The starting design is a nanobody, a single antibody domain, modelled against a Rieske 2Fe-2S domain-containing protein from Thiomicrorhabdus. It sits on a patch made mostly of loops, with a short helical stretch alongside. No binding measurements enter this account: every structure and every effect is computed.

The target sequence, possibly one domain of the protein, is: MNRRELLKACGMGVAASFVPQFLVHASEIAFPKSLLTKEDGSPLRSKDIQVKTEYQFPYPYKSTPCFLIDMGAPLKQAELSEENGSKYKWLGGSGPHQSVVAFLAICPHQLQYPNKNFSMINFNPKHSDVAEGPGMITCCAHNSVYDPTKGGKVMKGPATNPLTAVKLEYNAAKDEYWAVALYGHDLVADFFKAYKRDLKKEYGRSGYKEMSSDKTAVVLGKSVSAMKNLC

The starting nanobody sequence is: QVQLQESGGGLVQAGGSLRLSCAASGITSEIEMIAWYRQTPGKQRERIAIIVYKGDPYYVDSVKGRFTISRDDAKNTMYLQMNSLIPEDTAVYYCNLKTVHGGEASEFWGRGTQVTVSS

In silico complex, binder last:
């Protein structure tokens, strides 16, 4: 499935053709939707998500890690800007209390990400030496700090783009979370280019570009990397 | 066994330069992070320079533009070039590295080398 076909699926609404400049600058990229599950394959329910706890899941590719975090308070929409001046609206929190957020776990500065051996980008529920307070996502490679309550906005450090947001659809009747799109800063092609050899080693020659299935398991972030805080 | 040996410390006048070396022996795993720390009496160790896997070097503001971290992979040695030294740079300097092998992570520290900057 190529980017043009994904954009057609996402842009089936006529609205994209009527608000071209803002939509063109910061567009949503739809992917096949994936149900967030527990490790046993059953749906992840809101009660399964502990507050201020880093969880991870792969989406939209098996190799693209995402954070899932319940920030414990309702989160409103916010306007964000990319380095190039493009603006977009972050959709706020998901779930029954509008408090659950998801982002690619890939630092927009130099693309550090959690692999099976180590991570440099982590959620810190309490104060850290580099953060602007508790409850921040930090990348220790260059001390970039991102605020999950503000859509992954850069708060400190050399990063100039917010975290890429994962669009969650919440089904209130079933208490289910679905990952359906990425939006904001588009960095996946750059990530694959930068880490092609590493990703082939971890996922196999063709596996790193495989899409996540119709279900993707959510795990504790601390269980993903052998060394959770490389630095 | 991995062992780290710092060298190149000593006494220098303000405005001078020093180059610290950290020779690593016994390395059998990929080095994922190298860093320099410093510590003054009564204070916690401060990480002042770091290189991570596939990242550009990073420096704290107090040394940025004056200090340069580098490595020589052929010699398993890392360096800290310190220019335009000021008395506030007086500290014990430690090298630090981390490796990952077979899903296990290890951290190693040197014994430290004293740098004293006189006014």
């Amino acid at each position: 499935m190529n980017r043009r076909e994904l954009l057609k699926a996402c842009g089936m609404g006529v609205a994209a053709s009527f608000v071209p400049q803002f939509l063109v600058h910061a567009s949503e990229i739809a992917f096949p939707k994936s149900l967030l599950t527990k490790e046993d394959g059953s749906p992840l329910r809101s009660k399964d998500i502990q507050v201020k706890t880093e969880y991870q899941f792969p989406y939209p590719y098996k190799s693209t890690p995402c954070f899932l975090i319940d920030m414990g308070a309702p989160l409103k929409q916010a306007e964000l800007s990319e380095e190039n001046g493009s603006k977009y609206k972050w959709l706020g929190g998901s779930g029954p209390h509008q408090s659950v957020v998801a982002f690619l776990a890939i630092c927009p500065h130099q693309l550090q990400y959690p692999n099976k051996n180590f991570s440099m980008i982590n959620f810190n529920p309490k104060h850290s030496d580099v953060a602007e307070g508790p409850g921040m996502i930090t990348c220790c490679a260059h001390n970039s700090v991102y605020d999950p309550t503000k859509g992954g906005k850069v708060m400190k450090g050399p990063a100039t783009n917010p975290l890429t947001a994962v669009k969650l659809e919440y089904n209130a009747a079933k208490d289910e979370y679905w990952a359906v799109a990425l939006y904001g800063h588009d960095l996946v092609a750059d990530f694959f280019k930068a880490y092609k050899r590493d990703l082939k080693k971890e996922y196999g020659r063709s596996g790193y570009k495989e899409m996540s299935s119709d279900k993707t398991a959510v795990v504790l972030g601390k269980s993903v990397s052998a060394m959770k805080n490389l630095c | 066994q991995v062992q780290l040996q710092e060298s190149g410390g000593g006494l220098v006048q303000a405005g001078g330069s020093l180059r610290l070396s950290c020779a690593a022996s016994g390395i059998t795993s990929e080095i994922e992070m190298i860093a320099w720390y410093r510590q003054t009496p009564g204070k916690q160790r401060e990480r002042i320079a770091i290189i991570v896997y596939k990242g550009d070097p990073y420096y704290v503001d107090s040394v940025k533009g004056r200090f340069t971290i580098s490595r020589d992979d052929a010699k398993n040695t890392m360096y800290l070039q310190m220019n335009s030294l000021i008395p506030e740079d007086t500290a014990v300097y430690y090298c630090n590295l981390k490796t990952v092998h077979g899903g296990e992570a290890s951290e190693f520290w040197g014994r430290g080398t004293q740098v004293t900057v006189s006014s």

Residues are numbered sequentially along each chain, not by an antibody scheme. In the binder's CDR2 loop, V52 lies against target M120 and A141, while Y53 and K54 reach the target helix bearing A194, Y195 and D198. Binder D56 hydrogen-bonds to target Q110 and H142, and binder Y58 rests on target H142 and N143. From CDR1, E32 and M33 meet target F118, L230 and C231. From CDR3, K98, V100 and A105 contact target N117 and the stretch from M227 to L230. This design is the first lead, and each candidate is built from and compared with the current lead.

Binding is first evaluated for Y53L, which is predicted to hurt it. The tyrosine lies against target F118 and D198 and hydrogen-bonds to the aspartate. Leucine is shorter, has no polar group to offer a carboxylate, and makes no lasting contact. Binder K54 and D56 also lose hydrogen bonds, which suggests that position 53 helps steady the surrounding loop.

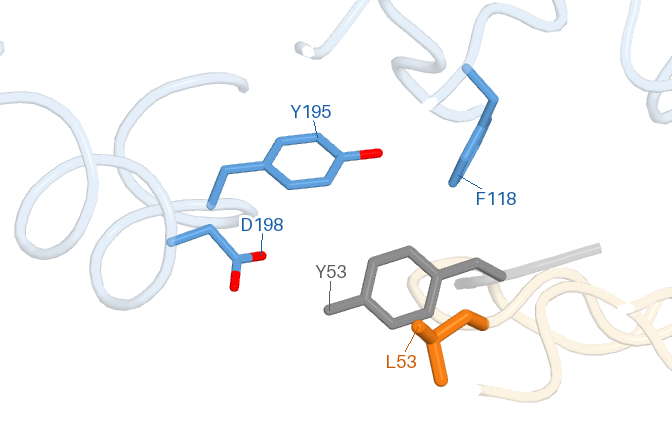
Y53L beside target F118, Y195 and D198, with the old side chain in gray, the new one in orange and target residues in blue. In every panel, a dashed line is a polar contact in that particular model; the text goes by what most predictions agree on, which may be fewer bonds.

If V52L is made, binding is predicted to be far poorer. Valine rests on target M120 and A141, whereas with leucine the model finds no convincing placement for the binder. Both side chains are hydrophobic, so shape is the likely issue, although there are no reliable new contacts to confirm this.

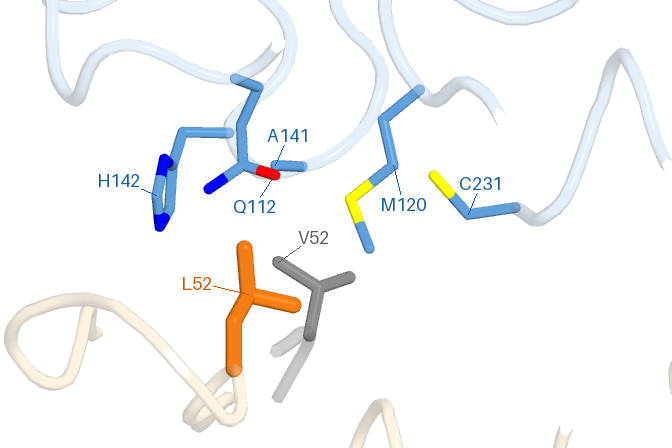
V52L among target Q112, M120, A141, H142 and C231.

The variant carrying Y53R and G103D gains predicted affinity. Arginine gives up the tyrosine's packing on target F118 but forms a salt bridge with target D198. In CDR3, G103 only grazes target N117 and A226, while the aspartate pairs with target K116. Binder K54 also gains a backbone hydrogen bond to target Q112. Each replacement faces an opposite charge, but this candidate cannot apportion the credit. Both are carried forward in the new lead.

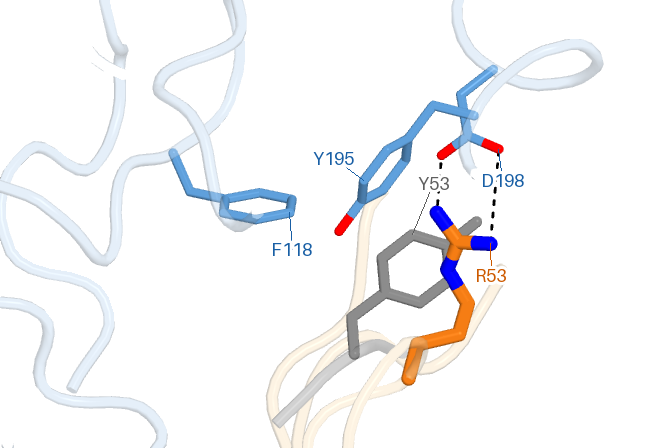
Y53R beside target F118, Y195 and D198.

G55S appears, in the model, to impair binding. Glycine just brushes target Q110 and H142, and serine extends that faint contact to target Q112 and A141 without settling firmly on any of them. Meanwhile, binder K54 loses its backbone hydrogen bond to target Q112. The added side chain may disturb its neighbor while offering little in return, and the lead keeps glycine.

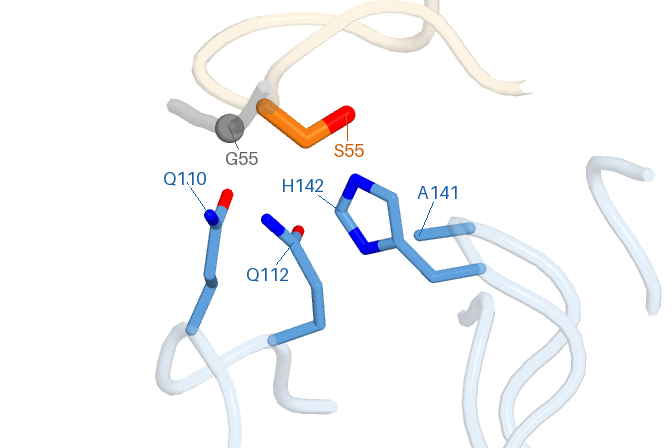
G55S among target Q110, Q112, A141 and H142.

K54L reads as a predicted gain for binding. In the current lead, the lysine packs against target Y195 and hydrogen-bonds to the backbone of target A194, while its own backbone bonds to target Q112. Leucine retains only the contact with Y195, whose aromatic ring plausibly suits a nonpolar partner. Elsewhere, binder M33 reaches target M120, and framework R47 bonds to the backbone of target A141. The candidate also sheds hydrogen bonds from binder D56 and the packing of binder Y58 on target N143, yet it becomes the current lead.

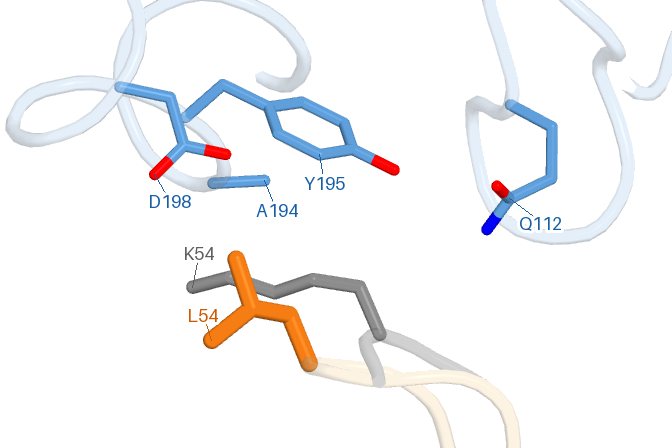
K54L beside target Q112, A194, Y195 and D198.

The predicted affinity of the D56E variant, set against the current lead, comes out about even. Position 56 now holds target Q110 through a backbone hydrogen bond, which glutamate makes just as aspartate does, so the longer side chain probably matters little. Binder Y58 picks up a contact with target H109 to no clear benefit, and the lead is unchanged.

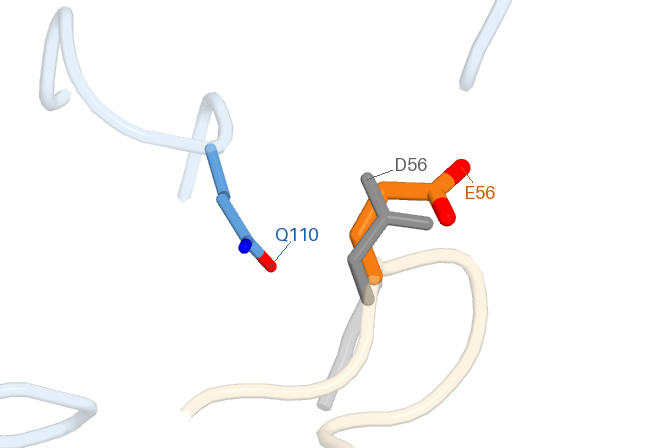
D56E next to target Q110.

Binding is next evaluated for V52W with G55Q, a pair predicted to weaken it. Tryptophan keeps the valine's contacts with target M120 and A141 and adds target F118. Where glycine scarcely meets target Q110, glutamine packs on target Q110, Q112 and H142 and hydrogen-bonds to the Q110 backbone and to target Y195. However, the binder shifts. Its E30 gains a salt bridge with target R197, but its M33 leaves target M120 and C231, and its R47 lets go of target A141. Richer local contacts apparently do not repay the repositioning, though neither replacement can be blamed alone.

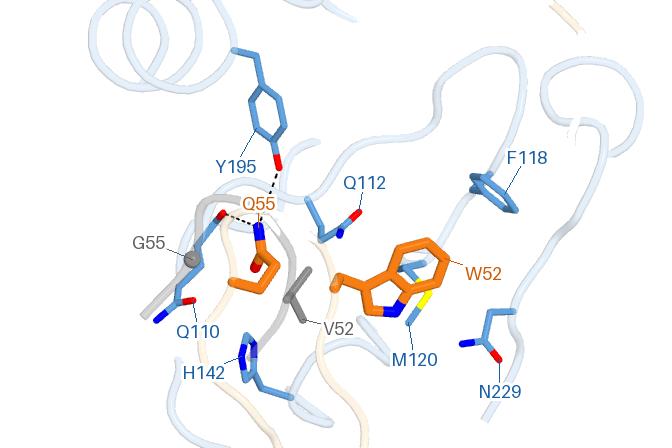
V52W and G55Q among target Q110, Q112, F118, M120, H142, Y195 and N229.

With V52T, binding is expected to be much poorer. Threonine has nearly the shape of valine, with a hydroxyl in place of one methyl group. It stays on target M120 and hydrogen-bonds to target Q112, but no longer packs on target A141. The new bond seems a poor exchange for nonpolar contact, perhaps because a hydroxyl is costly to withdraw from water.

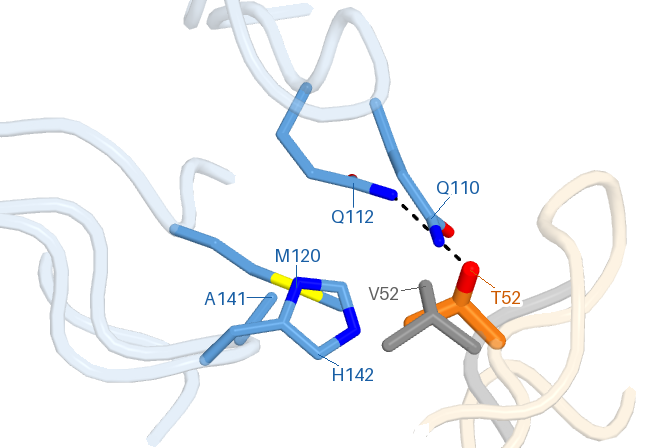
V52T among target Q110, Q112, M120, A141 and H142.

The variant combining R53K and G55L suffers a large loss of predicted affinity. In the lead, R53 pairs with target D198 and G55 lightly touches target Q110, but the candidate yields no dependable model of the complex. Lysine keeps the positive charge with less reach than arginine, and leucine adds bulk where there was no side chain. Either or both could be responsible.

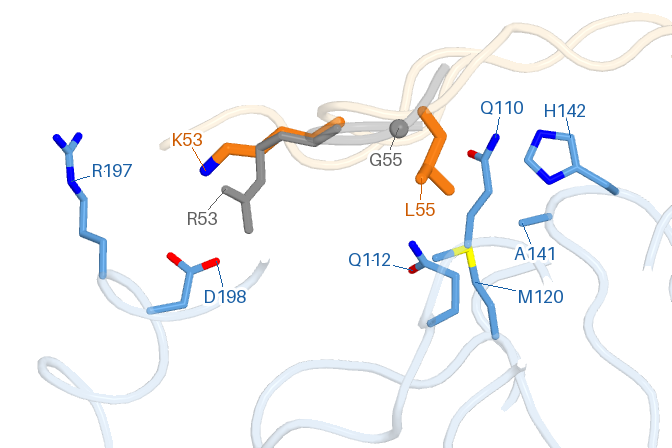
R53K and G55L near target Q110, Q112, M120, A141, H142, R197 and D198.

G55P appears to impair modelled binding severely. The glycine's faint touch on target Q110 gives way to no sustained contact, and binder M33 loses target M120. Proline restricts the backbone and removes its amide hydrogen, so it may prevent CDR2 from taking the shape this surface requires.

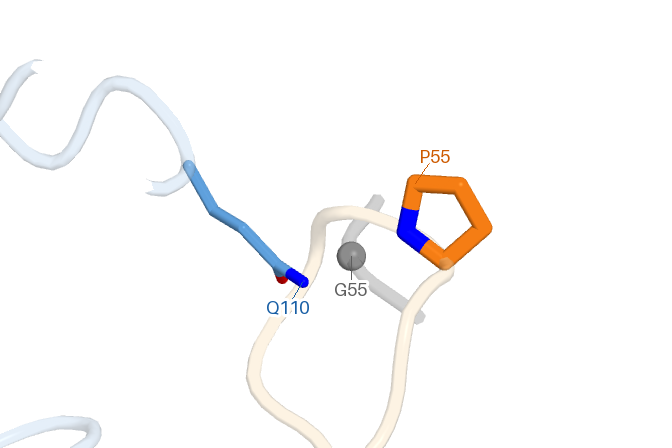
G55P near target Q110.

Y58W amounts to a predicted loss for binding. In the current lead, the tyrosine lies against target H142 and P158. Tryptophan keeps both and adds target H109, but binder V52 comes away from target A141. One reading is that the larger ring extends its own footprint at the expense of a more useful contact along the loop.

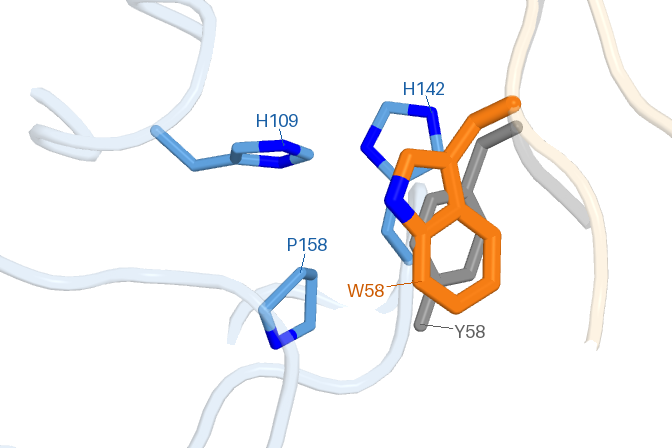
Y58W against target H109, H142 and P158.

Compared with the current lead, the V52A variant comes out behind in predicted affinity. Alanine still meets target M120 but no longer packs on target A141, and the binder moves. Its L54 and D56 gain hydrogen bonds to target Q112 and Q110, respectively, while its M33, R47 and Y58 lose contacts with target C231, A141 and P158. Taken together, the replacements at position 52 suggest that valine's particular size and nonpolar shape suit this spot.

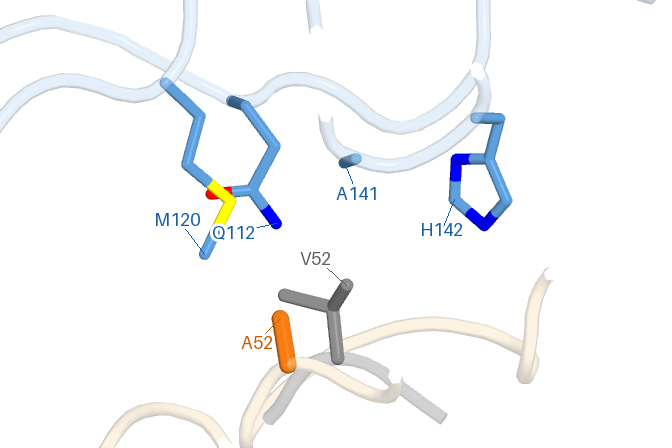
V52A among target Q112, M120, A141 and H142.

Binding is evaluated for I50P together with K98L, which the model predicts will hurt it greatly. The isoleucine only skims target A141 and H142, and proline skims A141 alone. In CDR3, leucine trades the lysine's hydrogen bond to the backbone of target L230 for packing on target F118 and M227. The binder changes position, gaining a salt bridge from its E30 to target R197 but losing its M33 and R47 contacts with target C231 and A141. Proline may distort the strand entering CDR2, or the lysine's bond may be missed; the pair does not distinguish these causes.

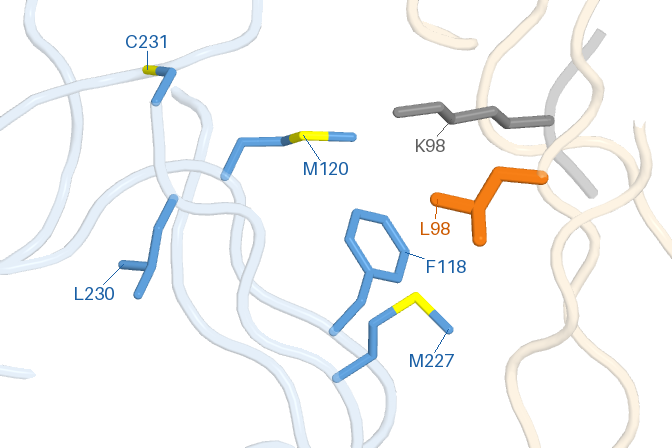
K98L among target F118, M120, M227, L230 and C231.

If L54I is made, the predicted binding is poorer. Both isomers pack on target Y195. Isoleucine adds a backbone hydrogen bond to target Q112, and binder E30 pairs with target R197, yet binder V52 again loses target A141. Branching closer to the backbone may nudge the loop enough to spoil that contact.

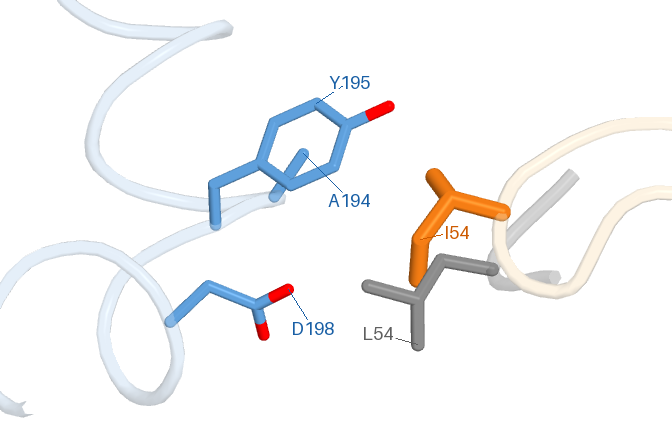
L54I beside target A194, Y195 and D198.

The E32D variant loses a great deal of computed affinity. This CDR1 position packs on target F118 with either side chain, and the charge is unchanged. Aspartate is shorter by one methylene group, but the contacts do not explain so large an effect.

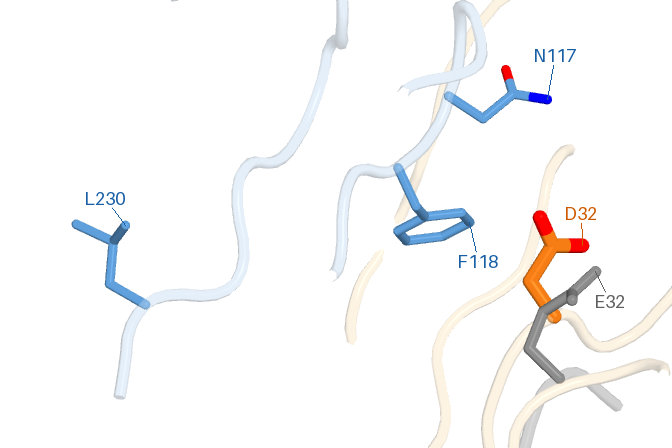
E32D near target N117, F118 and L230.

R53Y combined with D56E appears to impair predicted binding sharply. The restored tyrosine packs on and hydrogen-bonds to target D198, but cannot reproduce the arginine's salt bridge. Glutamate behaves as before, keeping the backbone bond to target Q110 while binder Y58 gains target H109. Because D56E alone makes little difference, the loss of arginine is the likely cause, which supports the value of a charge pair at D198.

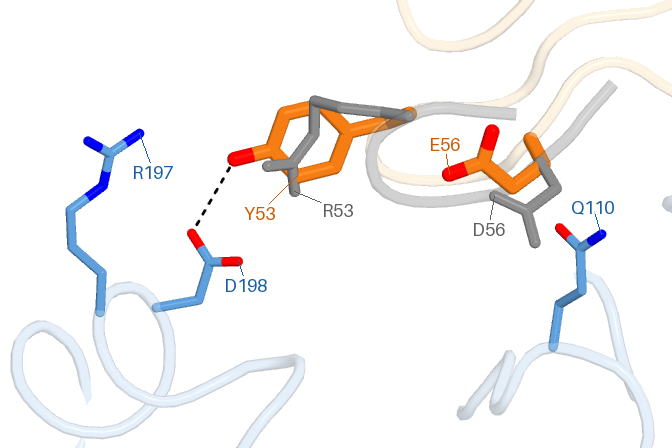
R53Y and D56E near target Q110, R197 and D198.

G55S, now made on the lead containing L54, is a predicted gain for binding. Serine packs against target Q110, which glycine hardly reaches, and the binder shifts. Its D56 gains packing and a further hydrogen bond with target Q110, and its R47 exchanges the backbone of target A141 for a bond to target N143. Binder M33 gives up target M120 and C231. The same replacement is unfavorable beside K54, so its effect appears to depend on that neighbor. This candidate becomes the current lead.

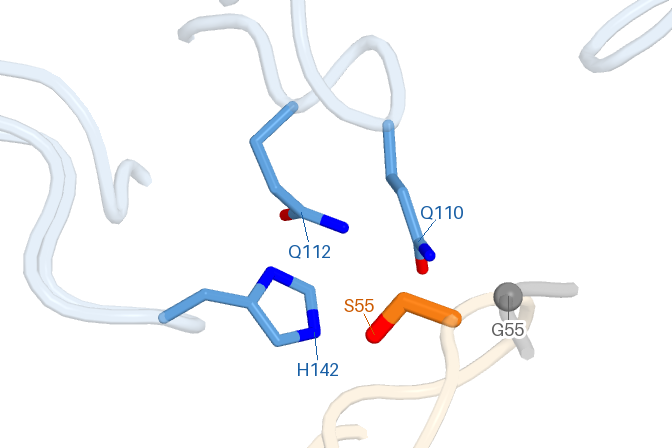
G55S beside target Q110, Q112 and H142.

The best design overall thus carries Y53R, K54L, G55S and G103D. Its interface is modelled with confidence, and it is predicted to bind far better than the starting nanobody.

Its sequence is: QVQLQESGGGLVQAGGSLRLSCAASGITSEIEMIAWYRQTPGKQRERIAIIVRLSDPYYVDSVKGRFTISRDDAKNTMYLQMNSLIPEDTAVYYCNLKTVHGDEASEFWGRGTQVTVSS

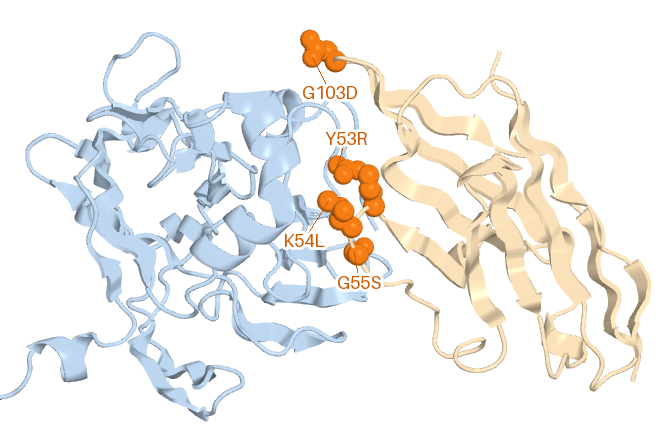
The whole final complex, with the target in pale blue, the binder in pale orange and the side chains that differ from the start as orange spheres.

For this target, the predictions favor an interface centered on CDR2: valine at binder position 52 against target M120 and A141, arginine at 53 for target D198, and leucine at 54 on target Y195. With that leucine present, a small serine at 55 is favored against target Q110. Position 56 bonds to Q110 through its backbone and tolerates either acidic residue in the setting tested, while tyrosine at 58 suits target H142. Outside CDR2, the predictions favor keeping glutamate at 32 on target F118. The best design also uses binder R47 at target C140 and N143, binder K98 at target F118, M227 and N229, and binder D103 opposite target K116, although none of these is tested alone.

The predictions argue against a larger, smaller or polar residue at 52, leucine or tyrosine at 53, isoleucine at 54, proline at 55, tryptophan at 58 and aspartate at 32. Bulky residues at 55 and proline at 50 fare poorly too, but only alongside other replacements. Above all, they favor preserving the packing of binder V52 on target A141, since every candidate that loses it falls behind, even when it gains contacts elsewhere.